The starting design is a 126-residue nanobody that sits against a mostly helical surface of its target, a bacterial DNA-binding transcriptional regulator of the MarR family. Nothing here was measured in an experiment: every structure and every effect on binding is a computational prediction.

Target sequence: MKTNQNFSEISRAYSDTSMLMHEAIARKAGLSGTDHKYLGLIMKNGEMTAGKIAEVTGLTTGSVTGLIDRLEKKQLVRRKADKNDRRKVLIVPDEKKAMELLQPVFTELQKRTQELIHTFSQKELDAIMSYLLSATEIMKTLTNDLKK

Starting nanobody: QVQLVESGGGLVQPGGSLRLSCAASGFSFSSNREGIMGWFRQAPGQGLEAVAAITLLGGTTYYADSVKGRFTISRDNSKNTLYLQMNSLRAEDTAVYYCAAGSFDFFSFGGFFKYWGQGTLVTVSS

Computed backbone of the complex, before any changes:
């Protein structure tokens, strides 16, 4: 029987190290790790109202306003009036500023991960990917269950 | 299934120009909100170097310092094709050039680029 002890230890180290890496990336950009995380979600979804941001991040309206203010001060987002409802404000991520901050770091990460992937056979990569996909689905399902 | 096919490589003299193309299939430029494409190169005995990148929605570009002012990345979303215009070529630009595609995702362990072409050789020589 394969033991969970080595998987638990490795999974914890991976999760902790990934978090620390993203915190270091955020500090290089002058952001908290939390603000970096939410900037990433805003970039992924594109321009949105503050209400939509609250929906995708799970933050309260007040927390979203504070987040937007901090990001705007760093020129990572801007406010724009909604063409269809002048009382609505769209939050627009600044792709150029984000690209300038992040491209060098993710280029180096890309290089190192390509070298790592090359050390495995396709069969080994298929097994690793299958595990990660299943683990991700477990985490997504549990996250949704805990929100009910 | 995503496929990237580069073309346009070849032999060129220093100071010359070359245009690389990368035709994508299974990966829609127009429907991928966070999509990013890029060009990477690898000279013999050297590591992989990022050359240029472009976001598919906004058209925001990034260039390595070594190619700024000489190379221009662009894309045609209607043709699902990425381009690299290379001007004022130098011997040190000699490399295999790879087209890459992915997502502008801050949380990916593997960086932005998930899909890769097979490469096209550019040789800059007298």
């Amino acid at each position: 029987m394969k033991t969970n002890q080595n998987f638990s230890e490795i999974s914890r180290a991976y999760s902790d190290t990934s978090m620390l890496m993203h915190e270091a990336i955020a500090r290089k950009a002058g952001l908290s790790g939390t603000d970096h995380k939410y900037l990433g979600l805003i970039m992924k979804n594109g321009e949105m109202t503050a209400g939509k941001i609250a929906e995708v991040t799970g933050l309260t309206t007040g927390s979203v306003t504070g987040l937007i203010d901090r990001l705007e001060k760093k020129q990572l987002v801007r406010r724009k009036a909604d063409k269809n409802d002048r009382r609505k404000v769209l939050i627009v991520p600044d792709e150029k500023k984000a690209m300038e901050l992040l491209q060098p770091v993710f280029t180096e990460l890309q290089k190192r991960t390509q070298e790592l992937i090359h050390t495995f056979s396709q069969k080994e990569l298929d097994a690793i990917m299958s595990y990660l996909l299943s683990a991700t689905e477990i985490m997504k399902t549990l996250t949704n269950d805990l929100k009910k | 299934q995503v496929q990237l096919v580069e073309s346009g490589g070849g032999l060129v003299q220093p100071g010359g120009s070359l245009r690389l193309s990368c035709a994508a299939s299974g990966f829609s430029f127009s429907s991928n909100r966070e999509g990013i494409m890029g060009w990477f190169r690898q000279a013999p005995g050297q590591g992989l170097e990022a050359v240029a990148a472009i976001t598919l929605l906004g058209g925001t570009t990034y260039y390595a310092d070594s190619v700024k002012g000489r190379f221009t990345i662009s894309r045609d979303n209607s043709k699902n094709t990425l381009y690299l215009q290379m001007n004022s070529l130098r011997a040190e630009d000699t490399a295999v050039y790879y087209c890459a595609a992915g997502s502008f995702d801050f949380f990916s362990f593997g960086g932005f680029f998930k899909y890769w072409g097979q490469g096209t050789l550019v040789t800059v020589s007298s």

Residues are numbered sequentially along each chain, not by an antibody scheme. In the binder's CDR1, Arg33 and Glu34 lie against target Asn45 and Lys44. In CDR2, Thr55 and Thr60 hydrogen-bond to target Glu95. CDR3 sets its Phe106 among target His36, Leu39, Gly40, Met43 and Leu102, and farther along its backbone hydrogen-bonds to target Gln110, which framework residues Phe40 and Trp116 also touch. Each variant is built on the incumbent, the best design so far, and judged against it.

Problem: Binder Gly58, in CDR2, only grazes target Glu95. If the p.Gly58Gln variant were made, would it be predicted to lose grip on the target?

Solution: No, its predicted grip tightens, and it becomes the incumbent. Gln58 hydrogen-bonds to the backbone of target Pro93, rests against Glu95 and bonds to that glutamate through its own backbone. A long polar side chain seems to reach partners that glycine cannot.

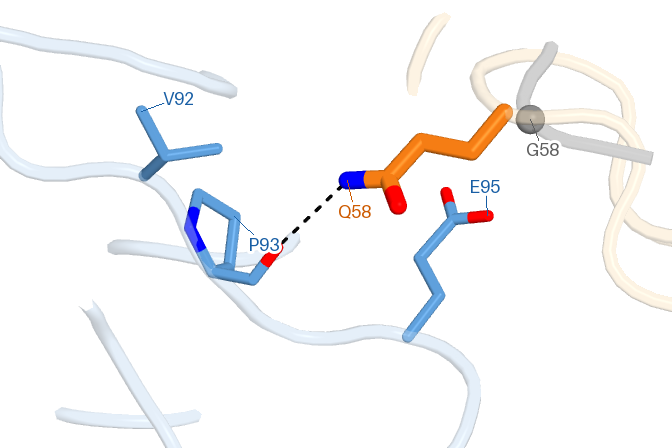
The p.Gly58Gln swap beside target Val92, Pro93 and Glu95, with the old residue in gray, the new in orange and the target's residues in blue. Only one of the repeated predictions is pictured each time, with dashes for its possible hydrogen bonds; a bond that most other predictions lack is treated as absent in the text.

Problem: Binder Phe109, in CDR3, leans on target Thr113. Assume p.Phe109Asn is introduced. Is binding predicted to drop?

Solution: No, it is predicted to rise sharply, and the swap is carried forward. Asn109 hydrogen-bonds to target Tyr14 and Ser18. Binder Tyr62 loses touch with target Met99, and binder Phe106 loses its backbone bond to target His22. The likely explanation is that a small amide suits these two target hydroxyls well enough to outweigh the losses.

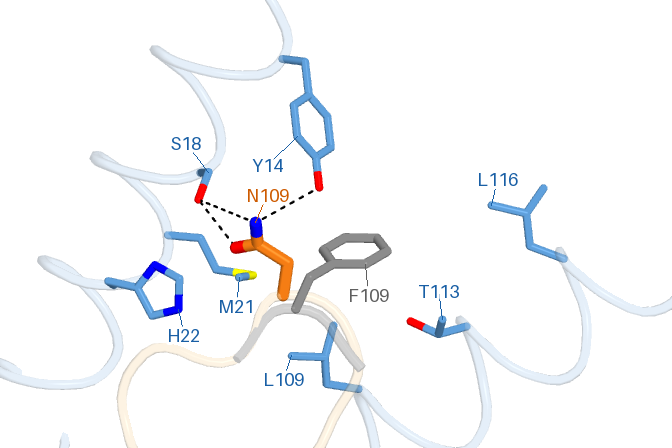
The p.Phe109Asn swap among target Tyr14, Ser18, His22 and Thr113.

Problem: Binder Phe104, in CDR3, rests against target Met43 and Met99. Does p.Phe104Trp make this a better binder in the prediction?

Solution: No, it is predicted to be about the same, so the incumbent stays. Trp104 keeps the contact with Met43 but not with Met99. In this setting the larger ring appears to find nothing extra to hold.

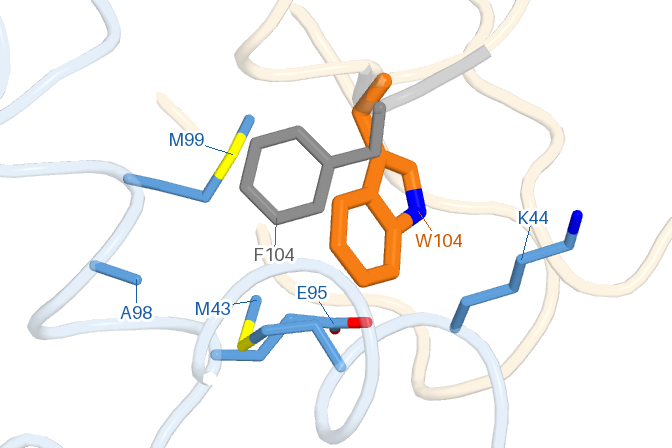
The p.Phe104Trp swap near target Met43, Glu95, Ala98 and Met99.

Problem: Binder Asn109 hydrogen-bonds to target Tyr14 and Ser18. Can you tell how predicted binding shifts, if at all, with p.Asn109Pro?

Solution: The prediction shifts downward, and Asn109 stays. Proline makes only glancing contact with target Tyr14, Met21, His22, Leu109 and Thr113, while binder Thr55 slips off target Met99. Both phenylalanine and proline fare worse than asparagine, which suggests that this site rewards hydrogen bonding and that small size is not enough. Proline may also constrain the loop awkwardly.

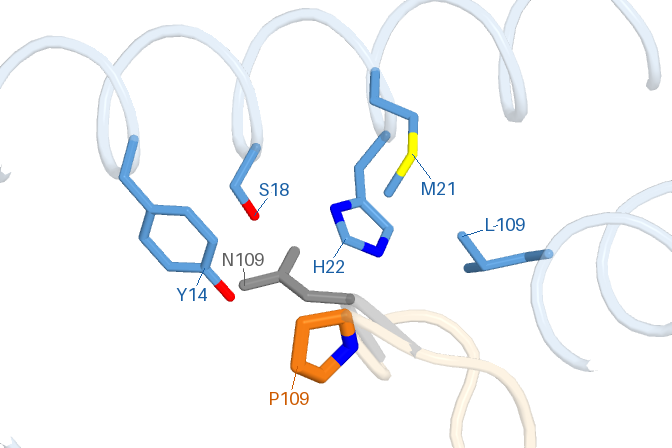
The p.Asn109Pro swap facing target Tyr14, Ser18, Met21 and His22.

Problem: Binder Phe107, in CDR3, lies against target His22, His36 and Lys37, with a backbone hydrogen bond to His22. Would you keep the p.Phe107Trp variant or drop it?

Solution: Either way; predicted binding hardly moves, and the incumbent stands. Trp107 retains the His22 and Lys37 contacts but leaves His36. Among other small changes, binder Asn109 gains a bond to target His22 and binder Phe106 loses target Gly40. The gains and losses plausibly cancel.

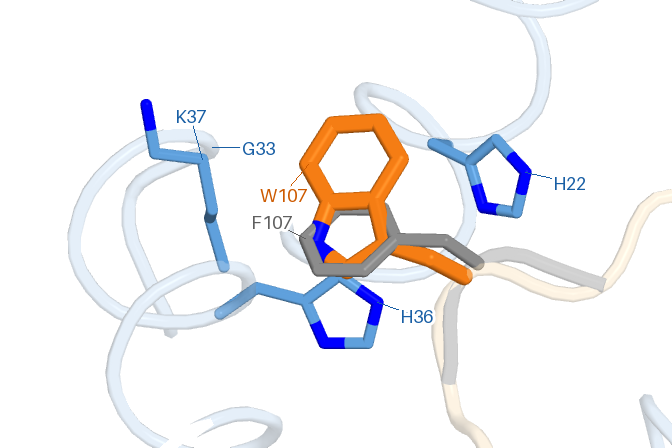
The p.Phe107Trp swap alongside target His22, Gly33, His36 and Lys37.

Problem: Binder Thr55, in CDR2, hydrogen-bonds to target Glu95 and nestles against both Glu95 and Met99. If the p.Thr55Asn variant were made, would its modelled grip loosen?

Solution: Yes, it is predicted to loosen, so Thr55 stays. Asn55 still bonds to Glu95 but no longer touches Met99, and binder Thr60 loses its close fit against Glu95. Binder Tyr62 and Phe112 pick up Met99, apparently without making up the difference. Threonine probably fits because it offers a hydroxyl and a methyl group in one compact side chain.

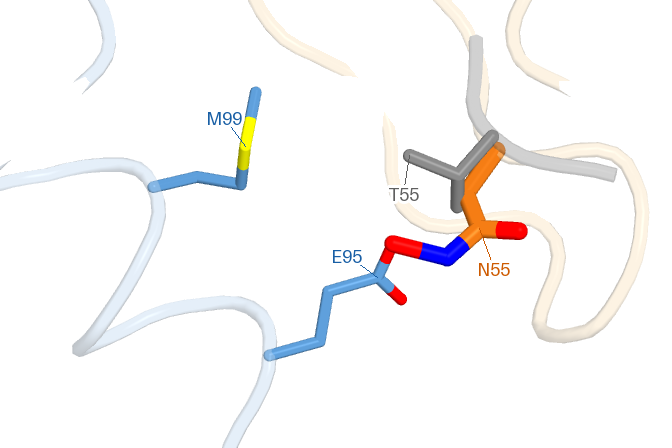
The p.Thr55Asn swap next to target Glu95 and Met99.

Problem: Binder Thr60, also in CDR2, hydrogen-bonds to target Glu95 and touches Glu95, Lys96 and Met99. Assume p.Thr60Ser is introduced. Is binding predicted to drop?

Solution: No, it is predicted to stay about level, and the incumbent is unchanged. Ser60 keeps the hydrogen bond and the Lys96 contact while giving up the other packing. The hydroxyl seems to be the useful part here, and the methyl group dispensable.

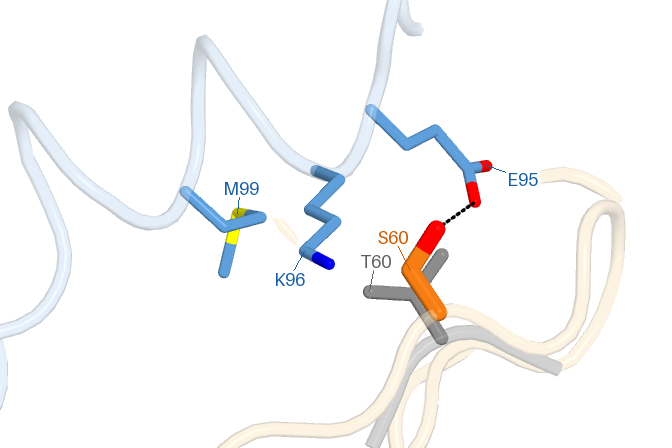
The p.Thr60Ser swap beside target Glu95, Lys96 and Met99.

Problem: Binder Gly111, in CDR3, just brushes target Phe106, Leu109 and Gln110. Is p.Gly111Ser expected to make this a better binder?

Solution: No, a far worse one in the prediction, and Gly111 stays. Ser111 contacts target Gln110 and hydrogen-bonds to it and to Gln114, but binder Gly110 and Phe113 both lose their backbone bonds to Gln110. Glycine probably permits a loop shape or a close approach that even serine disturbs. New side-chain bonds can be a poor trade for backbone bonds already in place.

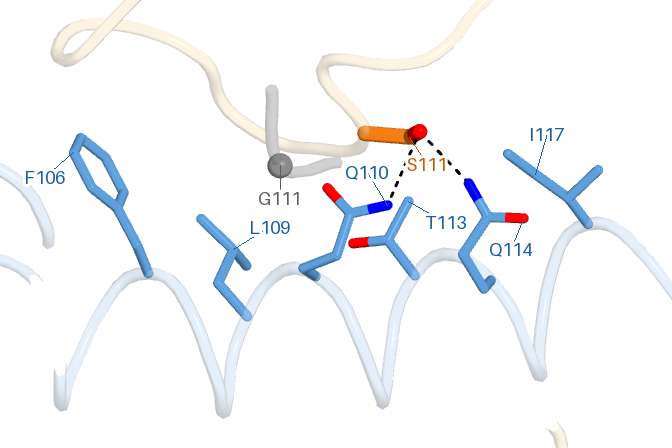
The p.Gly111Ser swap among target Phe106, Leu109, Gln110 and Gln114.

Problem: Binder Ser108, in CDR3, hydrogen-bonds through its backbone to target His22. How does predicted binding shift, if at all, with p.Ser108Val?

Solution: The prediction shows no real shift, so Ser108 remains. Val108 keeps the backbone bond and adds contact with target Phe106. Other contacts shuffle: binder Phe106 regains its backbone bond to target His22, for instance, while binder Gly110 loses its own to target Gln110. The added nonpolar contact seems to bring no net benefit.

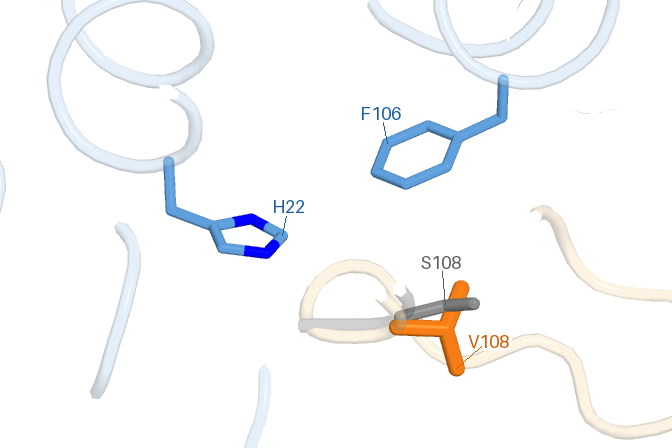
The p.Ser108Val swap near target His22 and Phe106.

Problem: Binder Thr55 offers its hydroxyl to target Glu95 and also touches Met99. Would you keep the p.Thr55Val variant or drop it?

Solution: Drop it; predicted binding suffers badly. The variant cannot be placed on the target with any confidence, so its contacts are unknown. Valine has nearly threonine's shape but no hydroxyl, which points to the Glu95 bond as important. That reading fits asparagine, which keeps the bond and costs less.

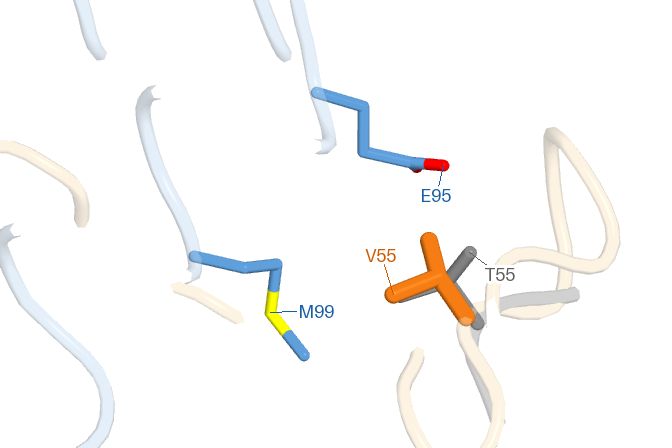
The p.Thr55Val variant laid onto the incumbent's pose, beside target Glu95 and Met99.

Problem: Binder Glu34, in CDR1, lies against target Lys44. If the p.Glu34Gly variant were made, would it be expected to lose grip?

Solution: No, its predicted grip tightens, and it becomes the incumbent. Gly34 forms a backbone-to-backbone hydrogen bond with Lys44. In CDR3, binder Asn109 and the backbone of binder Phe106 gain bonds to target His22, and the Gly110 backbone gains one to target Thr113. Glutamate beside lysine looks attractive on charge alone, but glycine may let the main chains meet and the whole binder settle.

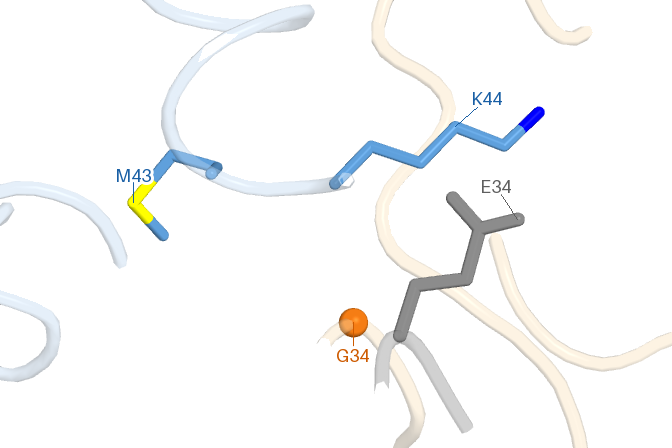
The p.Glu34Gly swap next to target Met43 and Lys44.

Problem: In the incumbent that now carries Gly34, binder Phe104 still rests against target Met43 and Met99. Assume p.Phe104Trp is introduced here. Is binding predicted to drop?

Solution: No, it is predicted to rise, and Trp104 is carried forward. The ring now touches target Met43, Glu95, Ala98 and Met99, and binder Gln58 picks up hydrogen bonds with Glu95. This same swap is neutral alongside Glu34, and the two backgrounds differ only there. Gly34 may therefore seat the binder so that the larger ring can be used.

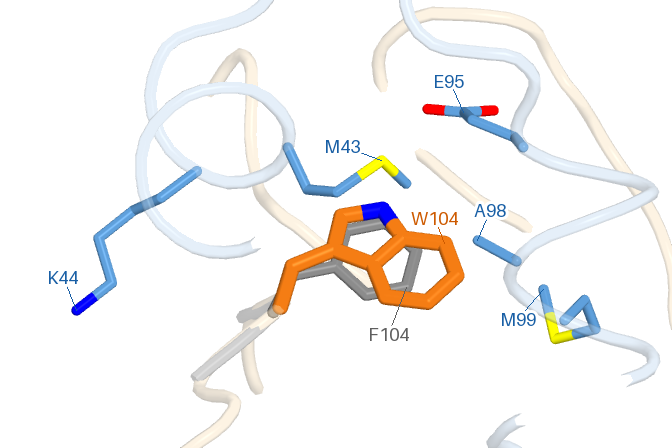
The p.Phe104Trp swap among target Met43, Lys44, Glu95, Ala98 and Met99.

Problem: Binder Gly34 shares a backbone hydrogen bond with target Lys44. Does p.Gly34Leu make for a better predicted binder?

Solution: No, it is predicted to be a worse one, and Gly34 stays. Leu34 touches target Met43 and Lys44, but the backbone bond disappears, as does the bond from binder Arg33 to the backbone of target Asn45. Like glutamate, leucine probably holds the two main chains apart.

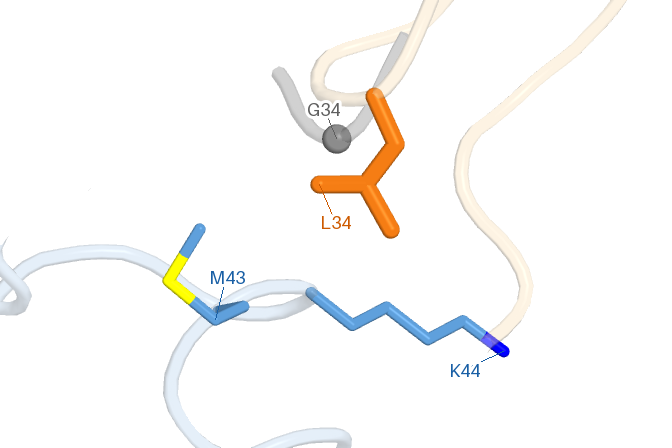
The p.Gly34Leu swap beside target Met43 and Lys44.

Problem: Binder Phe113, in CDR3, leans on target Gln110 and bonds to it through the backbone. Can you say how predicted binding shifts, if at all, with p.Phe113Tyr?

Solution: The prediction barely shifts, and the incumbent holds. Tyr113 makes the same contacts, and its added hydroxyl appears to find no partner. Elsewhere, binder Leu57 meets target Gly46 while binder Phe107 leaves target His36.

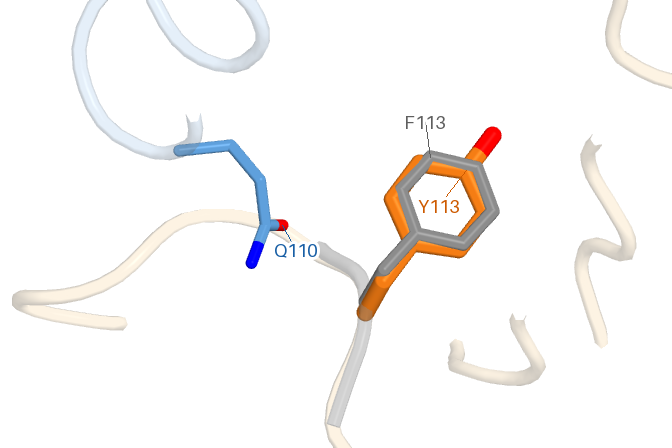
The p.Phe113Tyr swap next to target Gln110.

Problem: Binder Phe107 still touches target His22, His36 and Lys37, with its backbone bonded to His22. Would you keep the p.Phe107Tyr variant or drop it?

Solution: Either way; predicted binding is about the same, so Phe107 stays. Tyr107 preserves all those contacts, and binder Leu57 again reaches target Gly46. Taken with the tryptophan variant, this suggests a site that accepts several aromatic rings without preference.

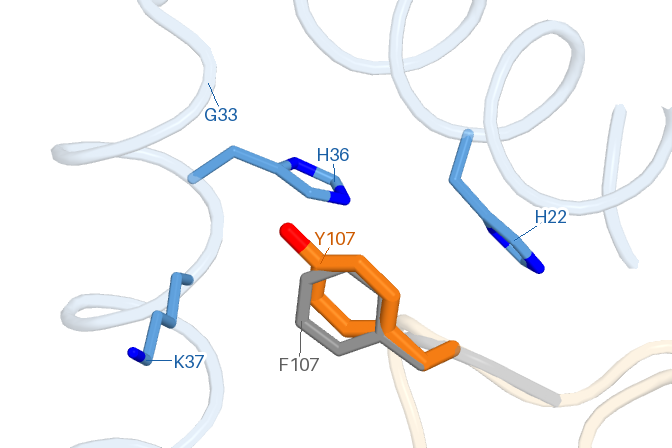
The p.Phe107Tyr swap alongside target His22, Gly33, His36 and Lys37.

The best design of the series is p.Glu34Gly/p.Gly58Gln/p.Phe104Trp/p.Phe109Asn. It is predicted to bind far better than the start, and its interface is modelled with confidence.

Final nanobody: QVQLVESGGGLVQPGGSLRLSCAASGFSFSSNRGGIMGWFRQAPGQGLEAVAAITLLQGTTYYADSVKGRFTISRDNSKNTLYLQMNSLRAEDTAVYYCAAGSWDFFSNGGFFKYWGQGTLVTVSS

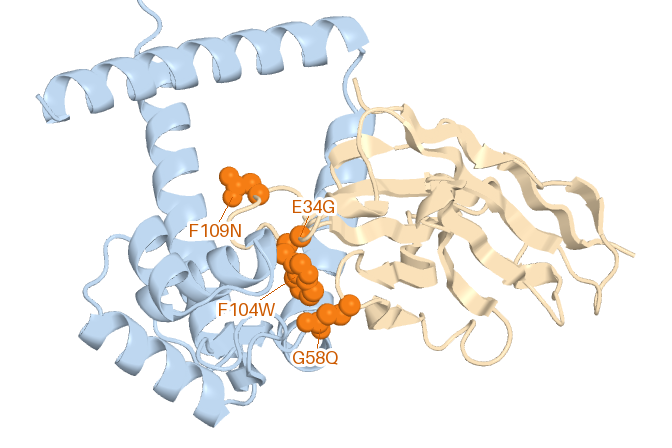
The whole final complex, with the target in pale blue, the binder in pale orange and the side chains that differ from the start as orange spheres.

What, then, does this target want? In CDR3, the predictions favor a small hydrogen-bonding side chain at binder position 109, where asparagine meets target Tyr14, Ser18 and His22 and gives the largest single gain. Aromatic residues cover the neighboring surface. Binder Phe106, never varied here, lies against target Leu39, Met43 and Leu102, and position 107 accepts phenylalanine, tyrosine or tryptophan. At position 104, against target Met43 and Met99, tryptophan is favored when Gly34 is present.

In CDR2, the predictions favor polar side chains gathered around target Glu95: threonine at 55, glutamine at 58, and threonine or serine at 60. They favor glycine at binder positions 34 and 111, where it appears to allow backbone bonds to target Lys44 and Gln110 respectively. Position 113 supplies one of those bonds to Gln110 as either phenylalanine or tyrosine.

The predictions argue against phenylalanine or proline at binder position 109, against asparagine and especially valine at 55, and against side chains at 34 or 111 that add contacts at the expense of backbone hydrogen bonds.